Side-chain changes at the interface of a minibinder with an MmcQ/YjbR family protein

The target was an MmcQ/YjbR family DNA-binding protein with the sequence: MTVDDFRRIALSLEGAEEGSHMGAVDFRVGGRIFATLASAREGYGNLMLTPEQQRDFVEEAPDLFLAIKGGWGRMGATHIRLAAVQEDVLAGALRAAWKTGLEKSKRSGQAKTKKKKPLHG

The starting design was a 69-residue minibinder with the sequence: MREIRRILRKLPPHDQDGMYIQFYDFALDGDLRGFRRMLRELASFIPEEVRRELDAAFARELERRRRAQ

The site on the target combined strand residues, including His21, Ile33, Thr36, Asn46 and Met48, with Met22, Gly70 and Gly71 in loops and Trp72 and Met75 in a helix. Its Arg32 and Lys104 supplied positive charge. The binder met this surface mainly through its second helix, with further contacts from its first and third helices and a loop. All structures and binding outcomes described here were computed, and no binder was made or assayed.

1. The D17N design was predicted to be about equivalent to the starting sequence, which remained the working design. In the binder's second helix, Asp17 had hydrogen-bonded to the target's His21, Thr36 and Asn46. Asparagine instead bonded to the backbone of target His21 and rested against that residue and Ala38. Neither the charge nor the original hydrogen-bond network therefore seemed essential.

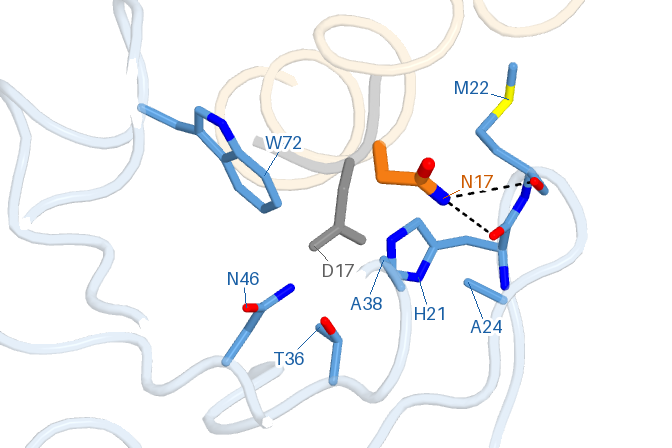
D17N, with the old side chain in gray, the new in orange, and target residues including His21, Thr36 and Asn46 in blue. Each close-up shows one of several predicted models, with close polar atoms joined by dashes; only those that persist from model to model count as bonds in the text.

2. In the modelled complex, F45H was a strongly affinity-enhancing change, and it entered the working design. The binder's loop residue Phe45 had lain against target Gly70 and Gly71, whereas histidine touched only Gly70. Elsewhere, binder His14 gained a hydrogen bond to the backbone of target Lys69 and contact with Trp72. A smaller, more polar ring may have suited the exposed backbone of the glycine loop, although the local contacts hardly explained so large a gain.

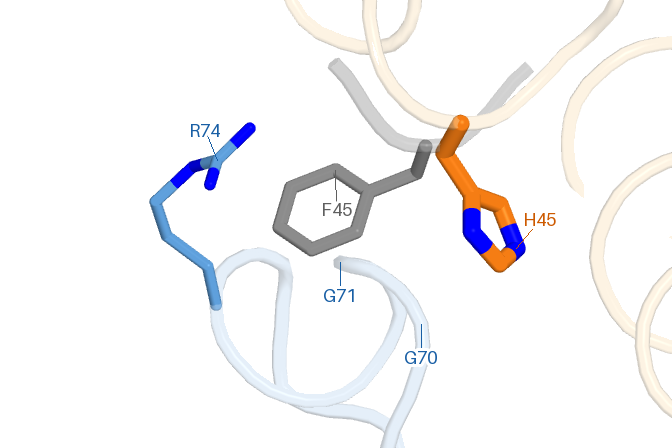
F45H beside target Gly70, Gly71 and Arg74.

3. With L28F, predicted binding was essentially unchanged, and the change was not kept. Like leucine, the phenylalanine in the second helix leaned on target Arg32, and it added a backbone hydrogen bond with target Lys112. Binder Arg9, however, left target Met22, and binder Asp25 lost its backbone hydrogen bond with Arg32, so gains and losses may have cancelled.

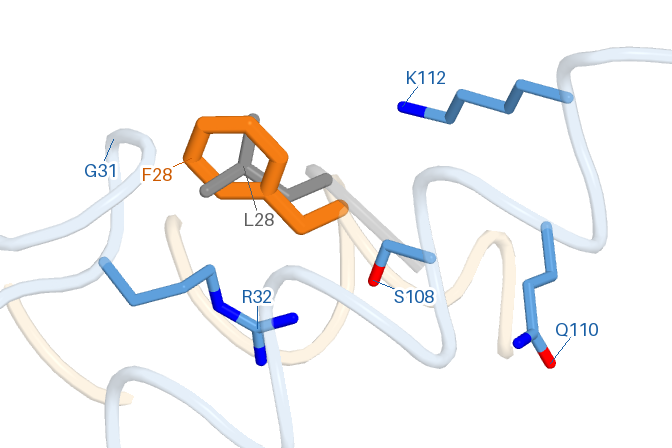
L28F near target Gly31, Arg32 and Lys112.

4. In the presence of R5E and G18M, computed binding appeared enhanced, and both changes were carried forward. Position 5, in the first helix, touched target Met22 before and after. Binder Gly18 had only grazed target Trp72, whereas methionine reached Asn46, Ile68 and Trp72. Filling this space plausibly helped, though its effect could not be separated from the charge reversal. The gain came despite binder Leu8 and His14 loosening their hold on the target.

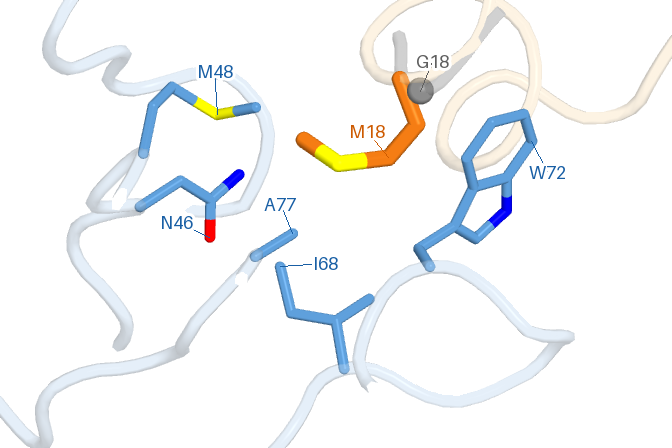
G18M among target Asn46, Met48, Ile68 and Trp72.

5. The design carrying L8Y and I21L was predicted to be far worse than the working design and was set aside. Tyr8, in the binder's first helix, engaged target Met22 more fully than leucine had, while binder Leu21 retained isoleucine's contacts with target His21, Ile33, Thr36 and Met48. Binder Asp17 lost its hydrogen bonds to target Thr36 and Asn46. Because D17N had shed those bonds without penalty, the contacts left the decline unexplained.

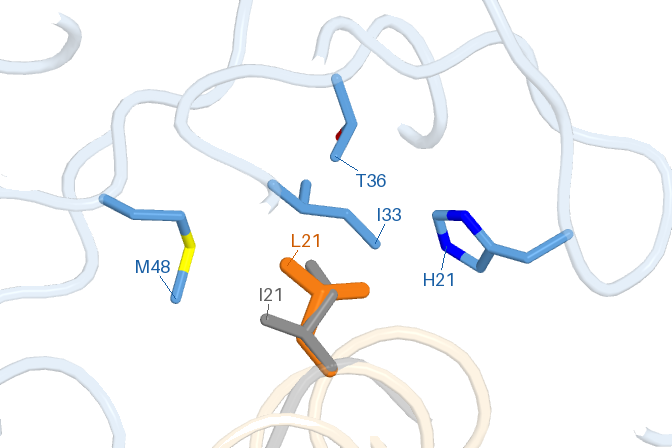
I21L against target His21, Ile33, Thr36 and Met48.

6. Together, Q16Y and D25Y sharply reduced modelled affinity and were not retained. Position 16, in the second helix, stayed against target Met22. Binder Asp25 had formed salt bridges with target Arg32 and Lys104, which tyrosine exchanged for packing against Arg32 and Ile33 and a hydrogen bond to the Ile33 backbone. Binder Asp17 and Tyr20 also lost contacts. Removing an acid from this basic patch was a likely cost, though not one examined alone.

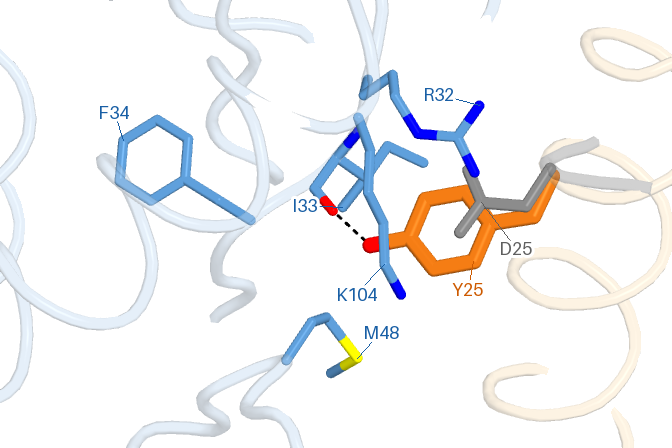
D25Y near target Arg32, Ile33 and Lys104.

7. In predicted binding, the Y20S and I21W design was severely impaired, and it was discarded. Binder Tyr20 had covered target His21, Met22 and Ile33, a surface that serine scarcely reached. Tryptophan at position 21 gave up target His21, reached Phe34 and bonded to the Ile33 backbone, while binder Asp17 and Tyr24 lost hydrogen bonds. The missing ring, the added bulk or both may have unsettled the helix.

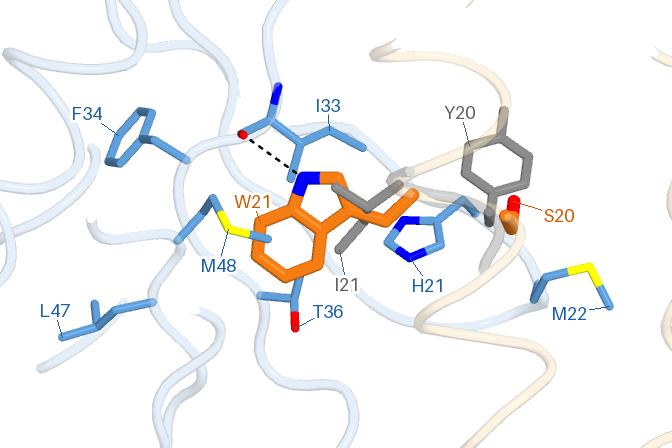
I21W and Y20S with target His21, Met22, Ile33 and Phe34.

8. With D17N and Q22F present, computed binding appeared unaffected, and the working design stood. Binder Gln22, in the second helix, had touched target Trp72 and Met75, and phenylalanine extended this to Met48 and Ala77. Binder Asn17 again bonded to target His21 without holding Thr36 or Asn46, and binder Tyr24 lost target Gly31 and Ile33. The wider nonpolar contact brought no net benefit in this pairing.

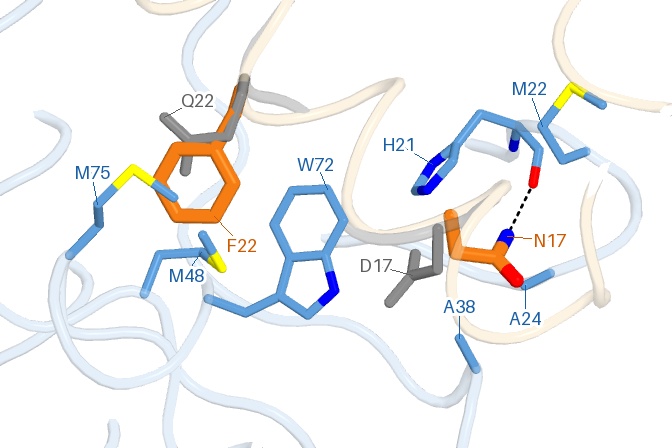
D17N and Q22F with target His21, Met48, Trp72 and Met75.

9. The combination of Q22G and L28F was predicted to bind worse than the working design and was dropped. Glycine surrendered the contacts with target Trp72 and Met75, while binder Phe28 lay against target Gly31 and Arg32. A new salt bridge between binder Glu41 and target Arg74 did not compensate. Since L28F alone had earlier been neutral, glycine was the likelier cause, through lost packing or its poor helix propensity.

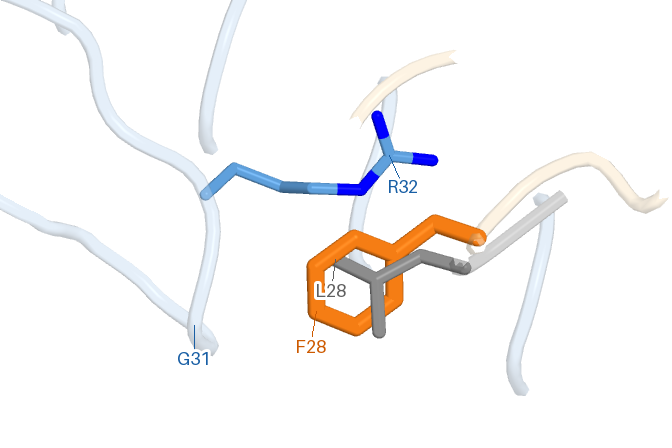
L28F beside target Gly31 and Arg32.

10. P13E was an affinity-neutral change in the modelled complex and was not adopted. Binder Pro13, early in the second helix, had made no lasting contact with the target. Glutamate formed a salt bridge with target Arg41, and binder His14 regained contact with target Trp72. An ion pair at the rim of an interface often adds little because water competes for both charges, which may have applied here.

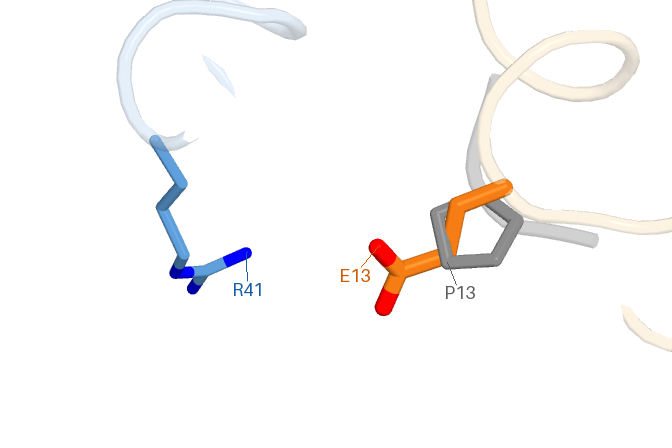
P13E with target Arg41.

11. Predicted binding was impaired by D15V, so aspartate was retained. Binder Asp15, in the second helix, had hydrogen-bonded to target Trp72, whereas valine could only rest against it. Binder Asp17 also lost its bond to target Thr36, and binder Gln22 its contact with target Met75. A polar partner for the tryptophan may thus have helped to position the helix.

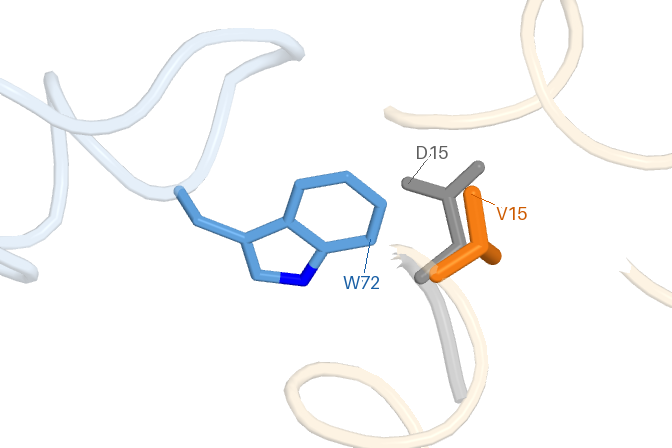
D15V beside target Trp72.

12. In the presence of I21S and H45Q, modelled binding appeared unaffected, and neither change was kept. Serine only brushed target His21, Ile33, Thr36 and Met48, against which isoleucine had packed. Binder Gln45 replaced histidine's contact with target Gly70 with a hydrogen bond to the Gly71 backbone. Either the packing at position 21 was dispensable, or the glutamine made up for its loss.

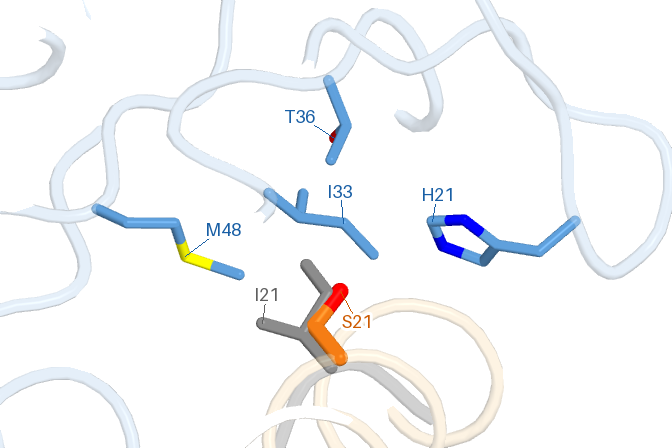
I21S with target His21, Ile33, Thr36 and Met48.

13. The Y20K and I21M design was computed to be far worse than the working design and went no further. Binder Lys20 kept target His21 and Met22 but lost Ile33, while binder Met21 lost target His21. Hydrogen bonds from binder Asp17 and Tyr24 again disappeared. As in design 7, replacing these neighbours together may have shifted the helix, but their separate effects were unresolved.

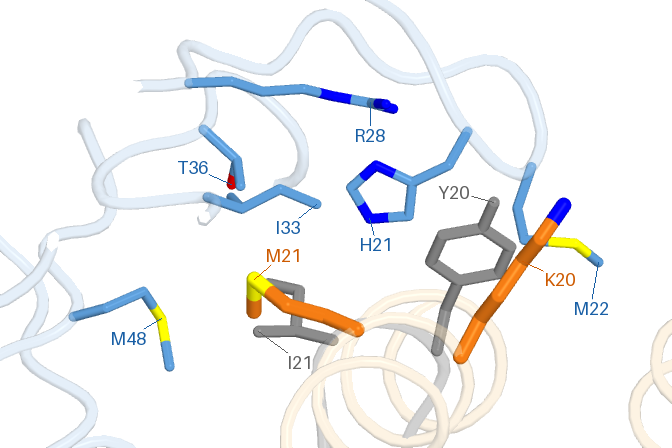
I21M and Y20K near target His21, Met22, Ile33 and Met48.

14. H14L and Q22F jointly enhanced predicted affinity, and both entered the working design. Binder His14 had by now only skimmed the target, whereas leucine settled against its Ile68 and Lys69. Binder Phe22 added target Met48 to the contacts with Trp72 and Met75. Binder Leu8 regained target Met22, although binder Tyr20 and Tyr24 lost contacts. Broader nonpolar coverage probably helped, but Q22F had been neutral alongside D17N, and neither change could be credited alone.

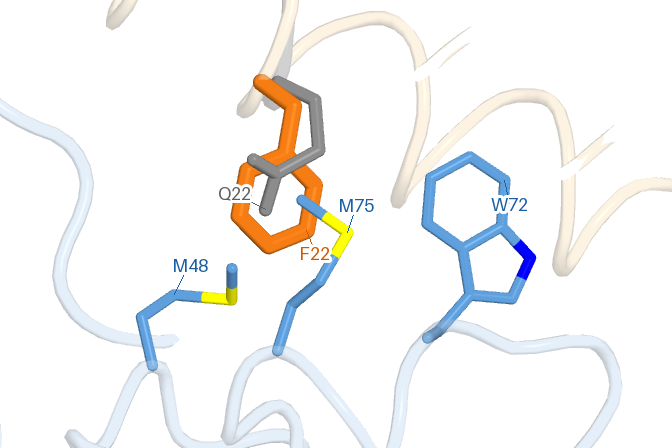
Q22F among target Met48, Trp72 and Met75.

15. With E5Q and D25F, predicted binding was greatly impaired, and the pair was rejected. Binder position 5 still touched target Met22. Phenylalanine at position 25 lay against target Arg32, Ile33 and Met48 but could not maintain the salt bridges to Arg32 and Lys104. The resemblance to design 6 suggested that aromatic packing was a poor substitute for charge here, although each design included another change.

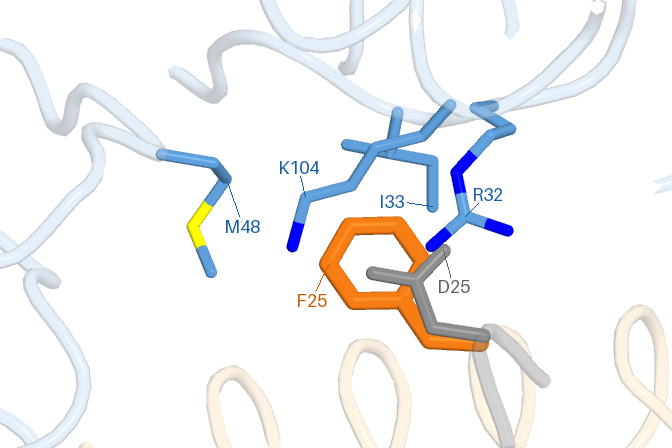
D25F near target Arg32, Ile33, Met48 and Lys104.

16. In the presence of Q16W, computed binding appeared diminished, and glutamine stayed. Tryptophan touched target Met22, as glutamine had, without finding another partner. Meanwhile, binder Leu8 lost that methionine and binder Leu14 lost target Lys69. The large ring may have disturbed the surrounding fit, a reading compatible with the earlier design containing Q16Y.

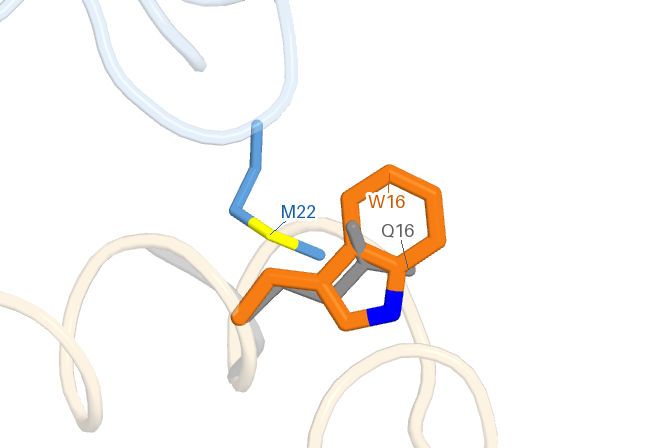
Q16W beside target Met22.

17. The D17F and M18Q design was predicted to be about equivalent to the working design, which was left as it was. Phenylalanine exchanged aspartate's hydrogen-bond network for a backbone bond with target His21 and packing against Met22, Ala24 and Ala38. Binder Gln18 kept target Trp72 but lost Asn46, Met48 and Ile68. New packing at position 17 may have offset the loss at position 18.

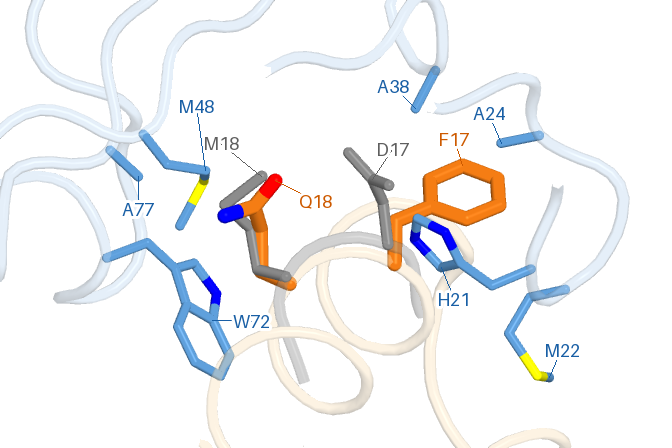
D17F and M18Q with target His21, Met22, Ala38 and Trp72.

The best design overall was design 14, which carried R5E, H14L, G18M, Q22F and F45H. It was predicted to bind far better than the start, and its interface was modelled with confidence. Its sequence was: MREIERILRKLPPLDQDMMYIFFYDFALDGDLRGFRRMLRELASHIPEEVRRELDAAFARELERRRRAQ

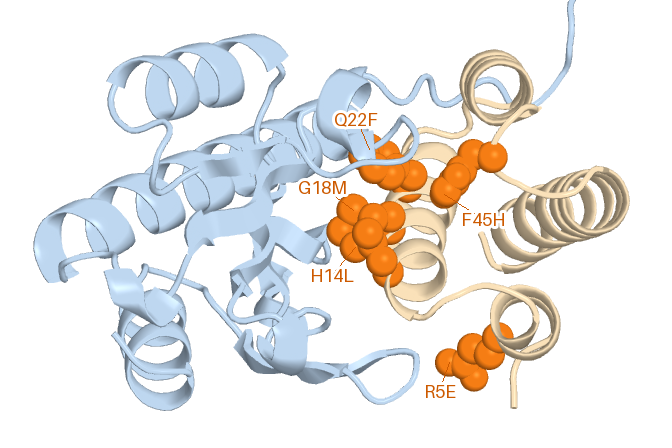
The final complex, with the target in pale blue, the binder in pale orange and side chains that differ from the start as orange spheres.

Taken together, the predictions favored a binder whose second helix carried the interface. Nonpolar side chains at binder positions 14, 18 and 22 covered the target's Met48, Ile68, Trp72 and Met75, although each arrived with another change. On the polar side, they favored a hydrogen-bonding Asp15 facing target Trp72 and, on the evidence of paired changes, an acidic Asp25 facing target Arg32 and Lys104. Against the target's glycine loop, histidine was strongly preferred to phenylalanine at binder position 45.

The predictions also favored keeping binder Tyr20 and Ile21 over target His21 and Ile33, though serine at 21 was tolerated alongside H45Q. Binder positions 13, 17 and 28 accepted changes without gain. The changes to avoid were valine at 15, tryptophan at 16 and, with less certain attribution, glycine at 22, aromatic rings at 25, the pairing of L8Y with I21L, and joint replacement of positions 20 and 21.